Engineer: The target is a helix-hairpin-helix domain-containing protein: MMWVEFVKSRQGLAYFAGDIVKMDEENAKTLIDEGFVKPSQQPDESDLPIDLPARSALIKEGLISKDAVLAAKEVLTDIKGIGEKTAAEIIEILGK

The starting nanobody, numbered sequentially along its chain, is: EVQLVESGGGLVQAGGSLRLSCVASGIRISIRNLAWYRQPPGNERDWVATIKLDRTRYADSVKGRFTVSRDNAKNTLYLQMNSLEPEDTATYYCWDALLQIWGQGTLVTVSS

Structure prediction before any mutation:
Amino acid sequence: MMWVEFVKSRQGLAYFAGDIVKMDEENAKTLIDEGFVKPSQQPDESDLPIDLPARSALIKEGLISKDAVLAAKEVLTDIKGIGEKTAAEIIEILGK
Amino acid sequence: EVQLVESGGGLVQAGGSLRLSCVASGIRISIRNLAWYRQPPGNERDWVATIKLDRTRYADSVKGRFTVSRDNAKNTLYLQMNSLEPEDTATYYCWDALLQIWGQGTLVTVSS
Repeated sequence: MMWVEFVKSRQGLAYFAGDIVKMDEENAKTLIDEGFVKPSQQPDESDLPIDLPARSALIKEGLISKDAVLAAKEVLTDIKGIGEKTAAEIIEILGK
Repeated sequence: EVQLVESGGGLVQAGGSLRLSCVASGIRISIRNLAWYRQPPGNERDWVATIKLDRTRYADSVKGRFTVSRDNAKNTLYLQMNSLEPEDTATYYCWDALLQIWGQGTLVTVSS
């Protein structure tokens, strides 16, 4: 089992570009060779700034990269512990 | 505890329509990558449709006939199935990509 990130979607698979998933190494190798995925890190190893407001809540919901958090900007307040002010701070910090 | 519970399955004649529901608890569907899969009798589970934020994707076999959507206020994922064919007969499952958990499934039978 290894972690991969989808760089583009593939017919017959549920994932979008940017999705990070754990899959069998033989399947991962095939998808790497076909150009659909690249090797990645376990989701609890986040590239988000260490001092980002509500960092742990974002990671718990699977939002582990800047791009993933910004893609969810309209619904950040659905996450427990993230209100309008905190969501605005997160977007400002990451959106520069 | 995270749970996904499907409902809305049943017997329908070819050409008919059904709407499946998946009620989630323990997660907020608004931020999740959620999918519908189906398992025809005696076969493997096949991907049907995926929704993530404002994006959707469909298997070629259902494109134009099925629509995935959600109601964030009810924390419920939907699958609207139109122009049903006997080949659509299967147990339909809701699936969360992050936790890789499945619902219990709901049976759809399409008679000719």

Analyst: All structures and binding effects here are computed estimates that experiments would have to confirm.

Engineer: The first step changes the nanobody's Ser30 to Asn, Thr50 to Asp and Leu98 to Val. What happens?

Analyst: This is expected to hurt badly. Ser30 hydrogen-bonds to target Asp78, Leu98 touches target Glu61 and Gly62, and Thr50 lies against target Ala14 and Phe16, bonding to the Ala14 backbone. A charge may suit that greasy spot poorly, but the variant cannot be placed reliably.

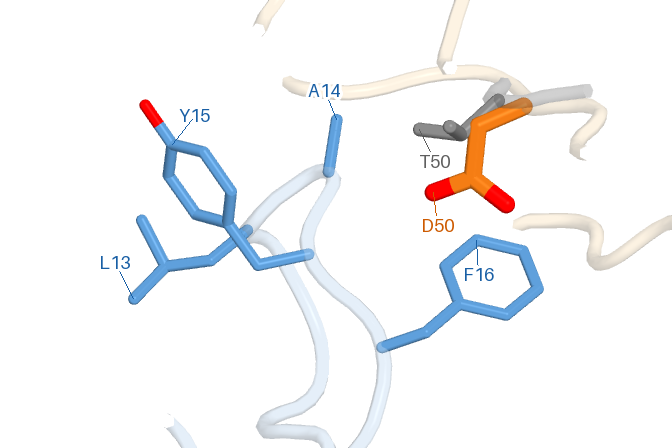
Thr50 to Asp near target Ala14 and Phe16, with the old side chain gray, the new one orange and target residues blue. Throughout, dashed lines are the polar contacts of just the one model drawn; some don't hold up in repeat predictions, and the text doesn't count them.

Engineer: What about Arg32 to His and Asn33 to Ile, in CDR1?

Analyst: They are expected to hurt. Arg32 forms a salt bridge with target Glu61, and Asn33 hydrogen-bonds to target Asp19. The new arrangement is uncertain, but histidine is mostly neutral and isoleucine's side chain cannot hydrogen-bond.

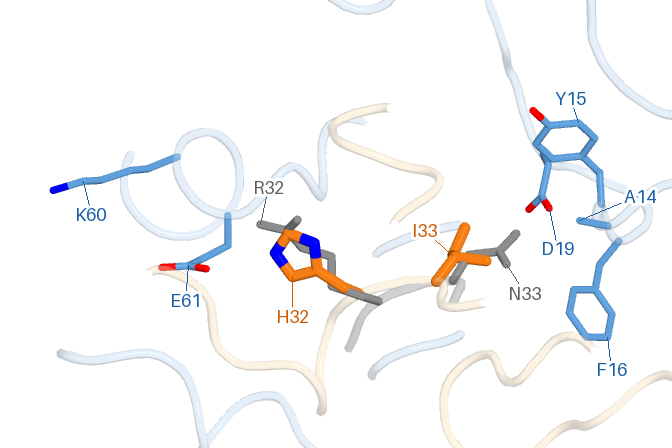
Arg32 to His and Asn33 to Ile, with target Glu61 and Asp19.

Engineer: And Arg32 to Gly with Arg55 to Tyr?

Analyst: Expect these to hurt greatly. Glycine cannot bridge to target Glu61, and CDR2's Arg55 had rested against target Phe16. With no dependable model, tyrosine's fit is unknown.

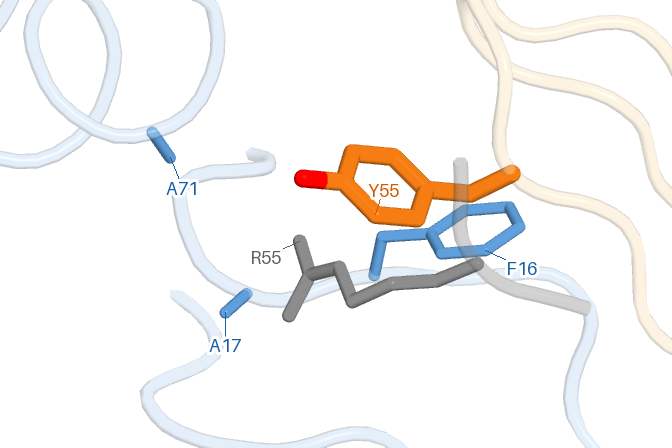
Arg55 to Tyr near target Phe16, Ala17 and Ala71.

Engineer: Next come Ile29 to Val, Asn33 to Gln and Thr56 to Val.

Analyst: These are expected to help, and they become the running best. Gln33 keeps the bond to target Asp19 and, being longer, also reaches target Phe16 and the Ala14 backbone. Neither valine engages the target consistently, and the nanobody's Ile31 leaves target Glu61. Glutamine is the plausible contributor, though it is not tested alone.

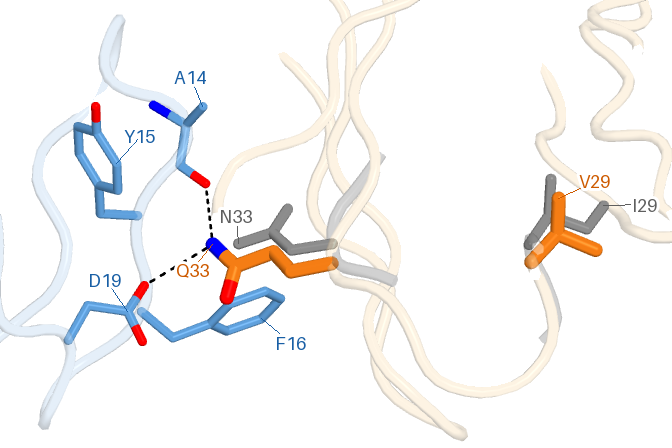
Asn33 to Gln and Ile29 to Val, with target Ala14, Phe16 and Asp19.

Engineer: How do Asp54 to Glu in CDR2 and Gln100 to Glu in CDR3 fare?

Analyst: The pair is expected to help and joins the running best. Gln100 only grazed target Tyr15 and Lys22, and neither glutamate makes a lasting contact, so the contacts leave this gain unexplained.

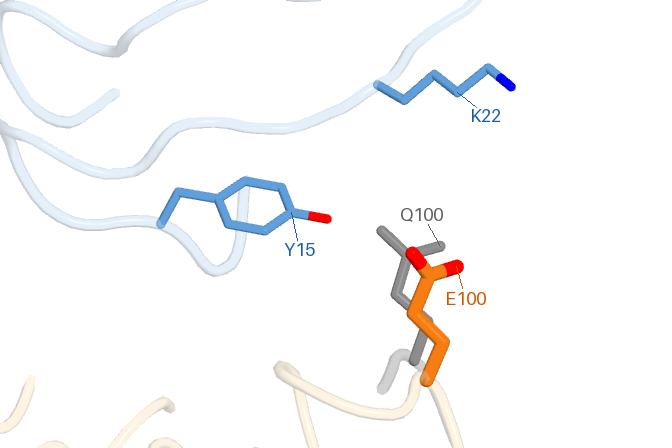
Gln100 to Glu near target Tyr15 and Lys22.

Engineer: What of Thr50 to Arg and Arg57 to Tyr, both in CDR2?

Analyst: They should hurt severely. Arg57 had hydrogen-bonded to target Ser9 and the backbone of Arg10, Leu13 and Tyr15. The variant's position is unclear, but arginine may be too large for Thr50's place against target Ala14 and Phe16.

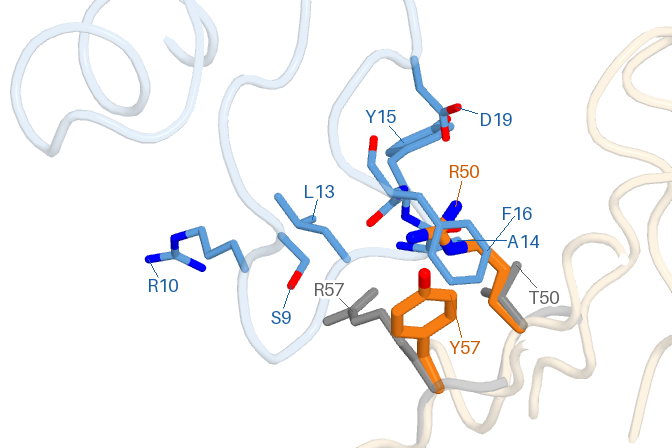
Thr50 to Arg and Arg57 to Tyr, laid onto the earlier design's pose, near target Ser9, Ala14 and Phe16.

Engineer: Take Gln33 to Arg with Leu99 to Glu.

Analyst: That is expected to hurt a lot. Arg33 gains a salt bridge to target Asp19 and touches Tyr15, but gives up glutamine's contacts with Ala14 and Phe16. Position 99 stays off the target, while the nanobody's Ile31 and Leu98 lose target Val75 and Gly62, respectively. Complementary charge apparently cannot make up for the poorer fit.

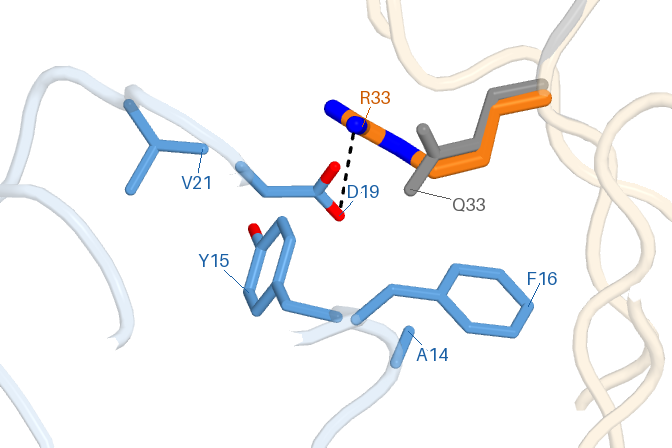
Gln33 to Arg near target Tyr15, Phe16 and Asp19.

Engineer: Now Arg28 to Tyr in CDR1, with Arg57 to Ile?

Analyst: This is expected to help greatly, and both enter the running best. Arg28 contacted only target Asp78, whereas Tyr28 spreads across Glu61, Asp78 and Ile79 and bonds to the Lys80 backbone. Ile57 abandons arginine's hydrogen bonds, keeping just target Phe16. The nanobody's Trp47 and Tyr58 backbone now reach target Gln11, and Arg32 settles against Glu61, although Lys52 loses its salt bridge to Asp19. Closer packing may outweigh the lost polar contacts.

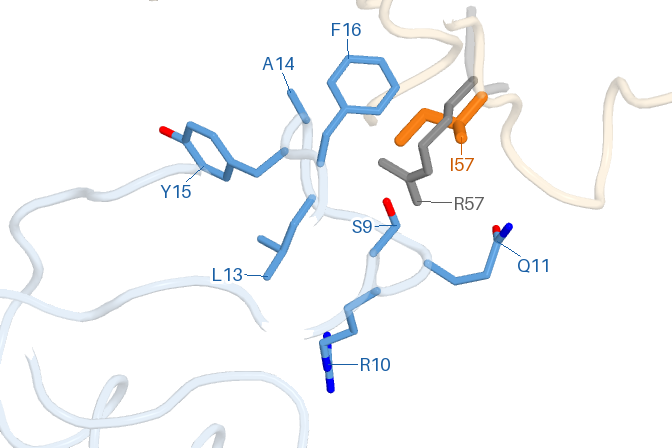
Arg57 to Ile near target Ser9, Gln11 and Phe16.

Engineer: What about Ile31 to Phe and Ile57 to Arg?

Analyst: Together they are expected to hurt substantially. Phe31 keeps isoleucine's target partners, Leu63, Val75 and Ile79, and adds Glu61. Arg57 recovers its hydrogen bonds and Lys52 its salt bridge. However, Arg32 loses its packing against target Glu61 and a bond to the Lys60 backbone, and Trp47 leaves target Gln11. Either bulkier residue might disturb its neighbours.

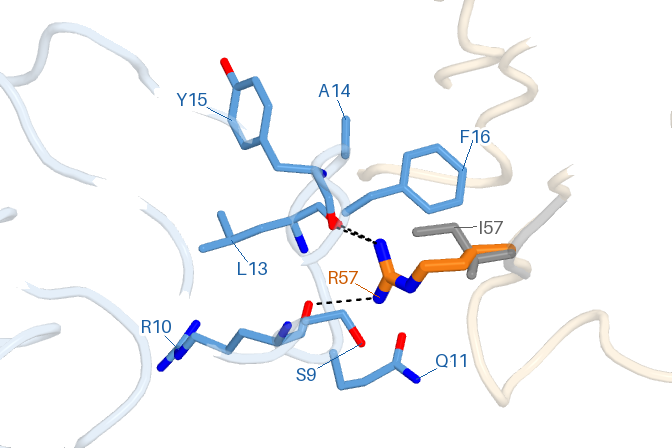
Ile57 to Arg near target Ser9, Arg10, Leu13 and Tyr15.

Engineer: And Tyr28 to Ser with Arg55 to Ile?

Analyst: These should hurt heavily. Ser28 hydrogen-bonds to target Glu61 and the Asp78 backbone, but loses the ring's broad contact and the Lys80 bond. Ile55 still touches target Phe16, so the missing ring is the likelier cause.

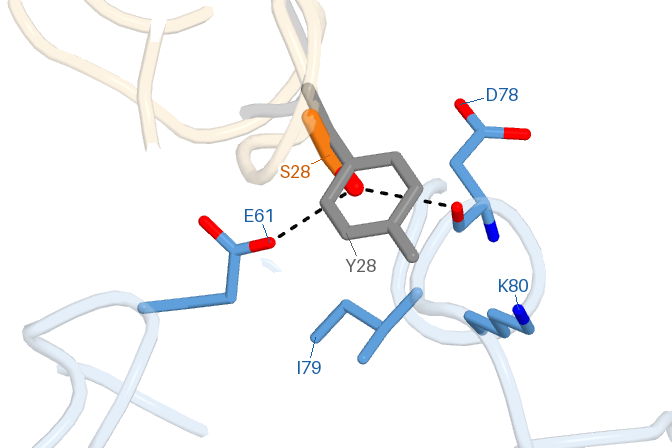
Tyr28 to Ser near target Glu61, Asp78, Ile79 and Lys80.

Engineer: Consider Gln33 to Thr, Ile57 to Arg and Leu98 to Gln.

Analyst: The trio is expected to hurt considerably. Thr33 seems too short to hold any of glutamine's partners, and Gln98 trades target Gly62 for a bond to the Lys60 backbone. Arg57 rebuilds its network, but the nanobody's Trp47 and Tyr58 lose target Gln11. Blame cannot be apportioned.

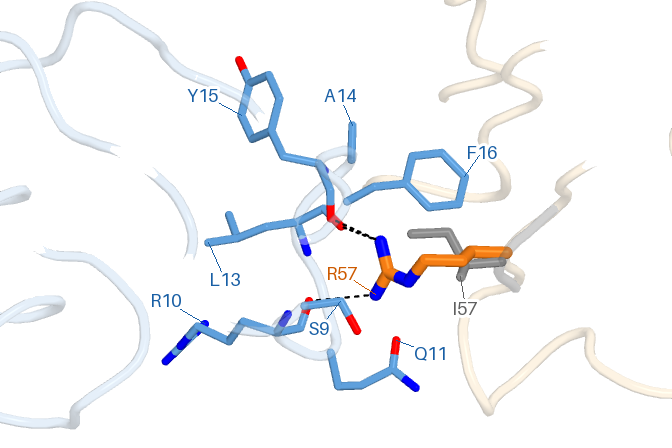
Ile57 to Arg beside target Ser9, Gln11 and Phe16.

Engineer: How about Ile31 to Leu and Ile51 to Leu?

Analyst: Even these are expected to hurt. Leu31 keeps target Val75 and Ile79 but exchanges Leu63 for Glu61, while position 51 only brushes target Phe16 either way. Side-chain branching may matter in this hydrophobic patch.

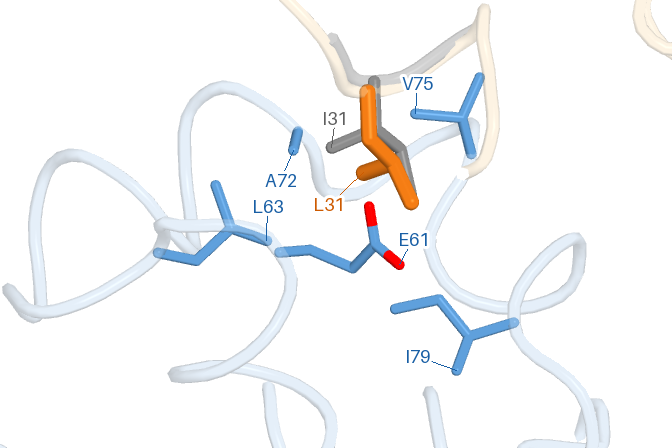
Ile31 to Leu near target Glu61, Leu63, Val75 and Ile79.

Engineer: Next are Tyr28 to His, Lys52 to Ile and, in CDR2, Ala59 to Tyr.

Analyst: They are expected to hurt sharply, and no trustworthy arrangement emerges. Histidine may cover less of the target than Tyr28 did. Lys52 had lain against target Phe16, and Ala59 only skimmed target Gln11, so the cause remains open.

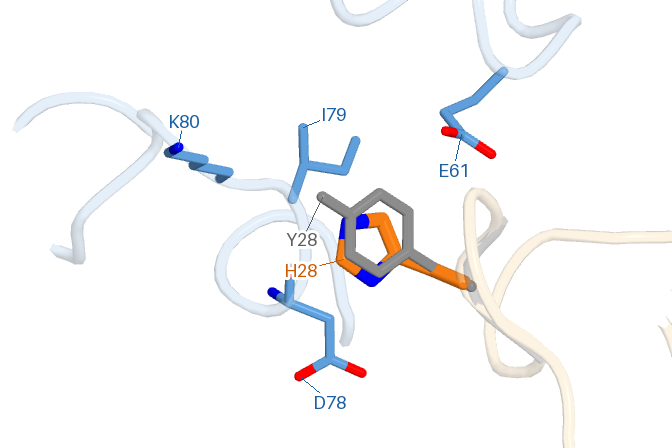
Tyr28 to His, laid onto the earlier design's pose, near target Glu61, Asp78, Ile79 and Lys80.

Engineer: What do Arg32 to Asn and Ala35 to Tyr do in CDR1?

Analyst: Expect them to hurt badly. Asparagine lacks the charge and reach Arg32 used at target Glu61 and Lys60. Tyrosine could crowd target Ala14, which Ala35 just grazed, though the variant's placement is too uncertain to tell.

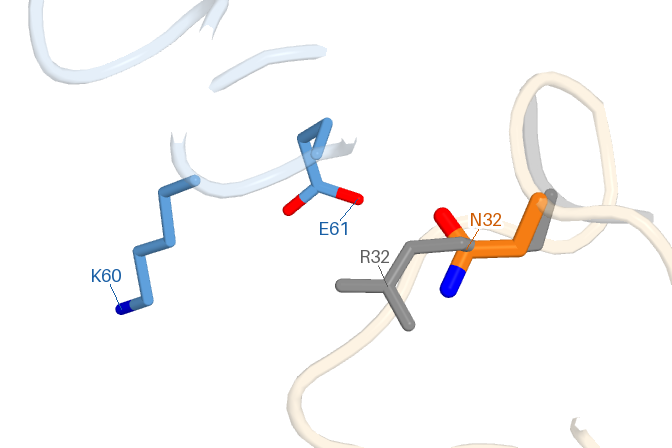
Arg32 to Asn, laid onto the earlier design's pose, near target Lys60 and Glu61.

Engineer: And Ile31 to Val with Ile57 to Val?

Analyst: This trimming is expected to hurt greatly. Val31 keeps target Val75 and gains Glu61, but loses Leu63 and Ile79. Val57 still meets target Phe16, while the nanobody's Thr50 loses its bond to the Ala14 backbone. The smaller residues probably underfill the interface.

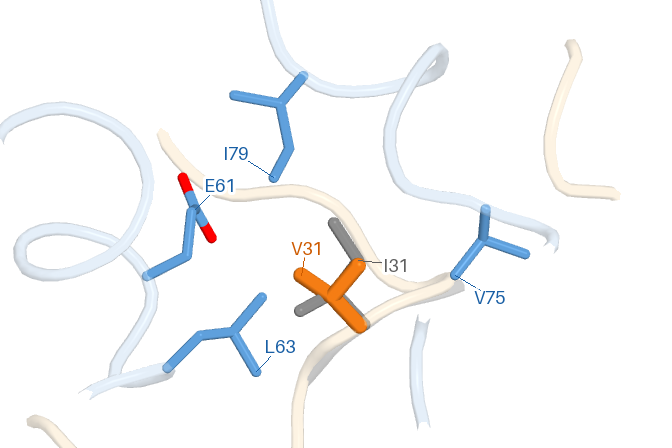
Ile31 to Val near target Leu63, Val75 and Ile79.

Engineer: What about Tyr28 to Met and Trp95 to Phe?

Analyst: A large loss: both together are expected to hurt, leaving no reliable model. Methionine lacks Tyr28's ring and hydroxyl, and phenylalanine offers less surface than CDR3's Trp95 laid against target Ala14 and Tyr15. Either could matter.

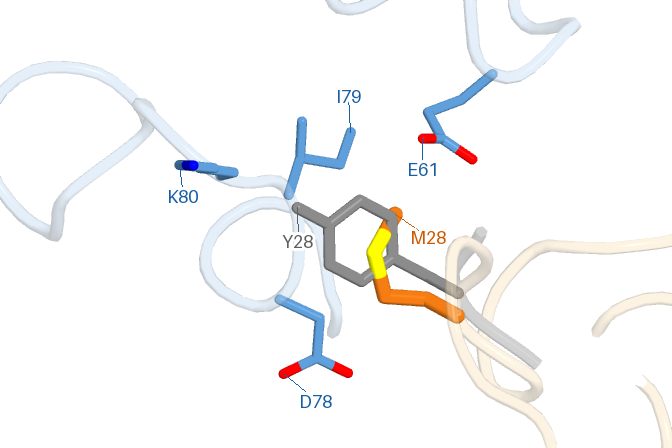
Tyr28 to Met near target Glu61, Asp78, Ile79 and Lys80.

Engineer: Which design comes out best overall?

Analyst: The one carrying Arg28 to Tyr, Ile29 to Val, Asn33 to Gln, Asp54 to Glu, Thr56 to Val, Arg57 to Ile and Gln100 to Glu. It is predicted to bind far better than the start, with a confidently modelled interface: EVQLVESGGGLVQAGGSLRLSCVASGIYVSIRQLAWYRQPPGNERDWVATIKLERVIYADSVKGRFTVSRDNAKNTLYLQMNSLEPEDTATYYCWDALLEIWGQGTLVTVSS

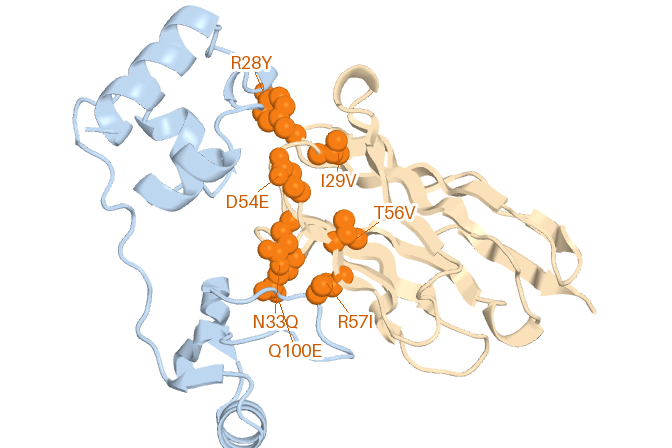
The whole final complex, target pale blue and nanobody pale orange, with side chains that differ from the start as orange spheres.

Engineer: So what does this target want from a binder?

Analyst: The predictions favor covering two regions, though replacements always came in groups, so individual preferences are inferences.

Around target Glu61, Leu63, Val75 and Asp78 to Lys80, they favor a broad aromatic at nanobody position 28, isoleucine's shape at 31 and a long, positive arginine at 32, with Ser30 bonding to Asp78.

Along the target's Gln11 to Phe16 loop and Asp19, they favor glutamine's reach at nanobody position 33, a small neutral threonine at 50 and hydrophobic isoleucine at 57, supported by Trp95 and the framework's Tyr37, Trp47 and Asp60.

They disfavor shrinking nanobody positions 28, 31 or 32, charging position 50, and chasing polar contacts at the expense of fit: the Lys52 salt bridge to target Asp19 returns in several variants predicted to bind much worse.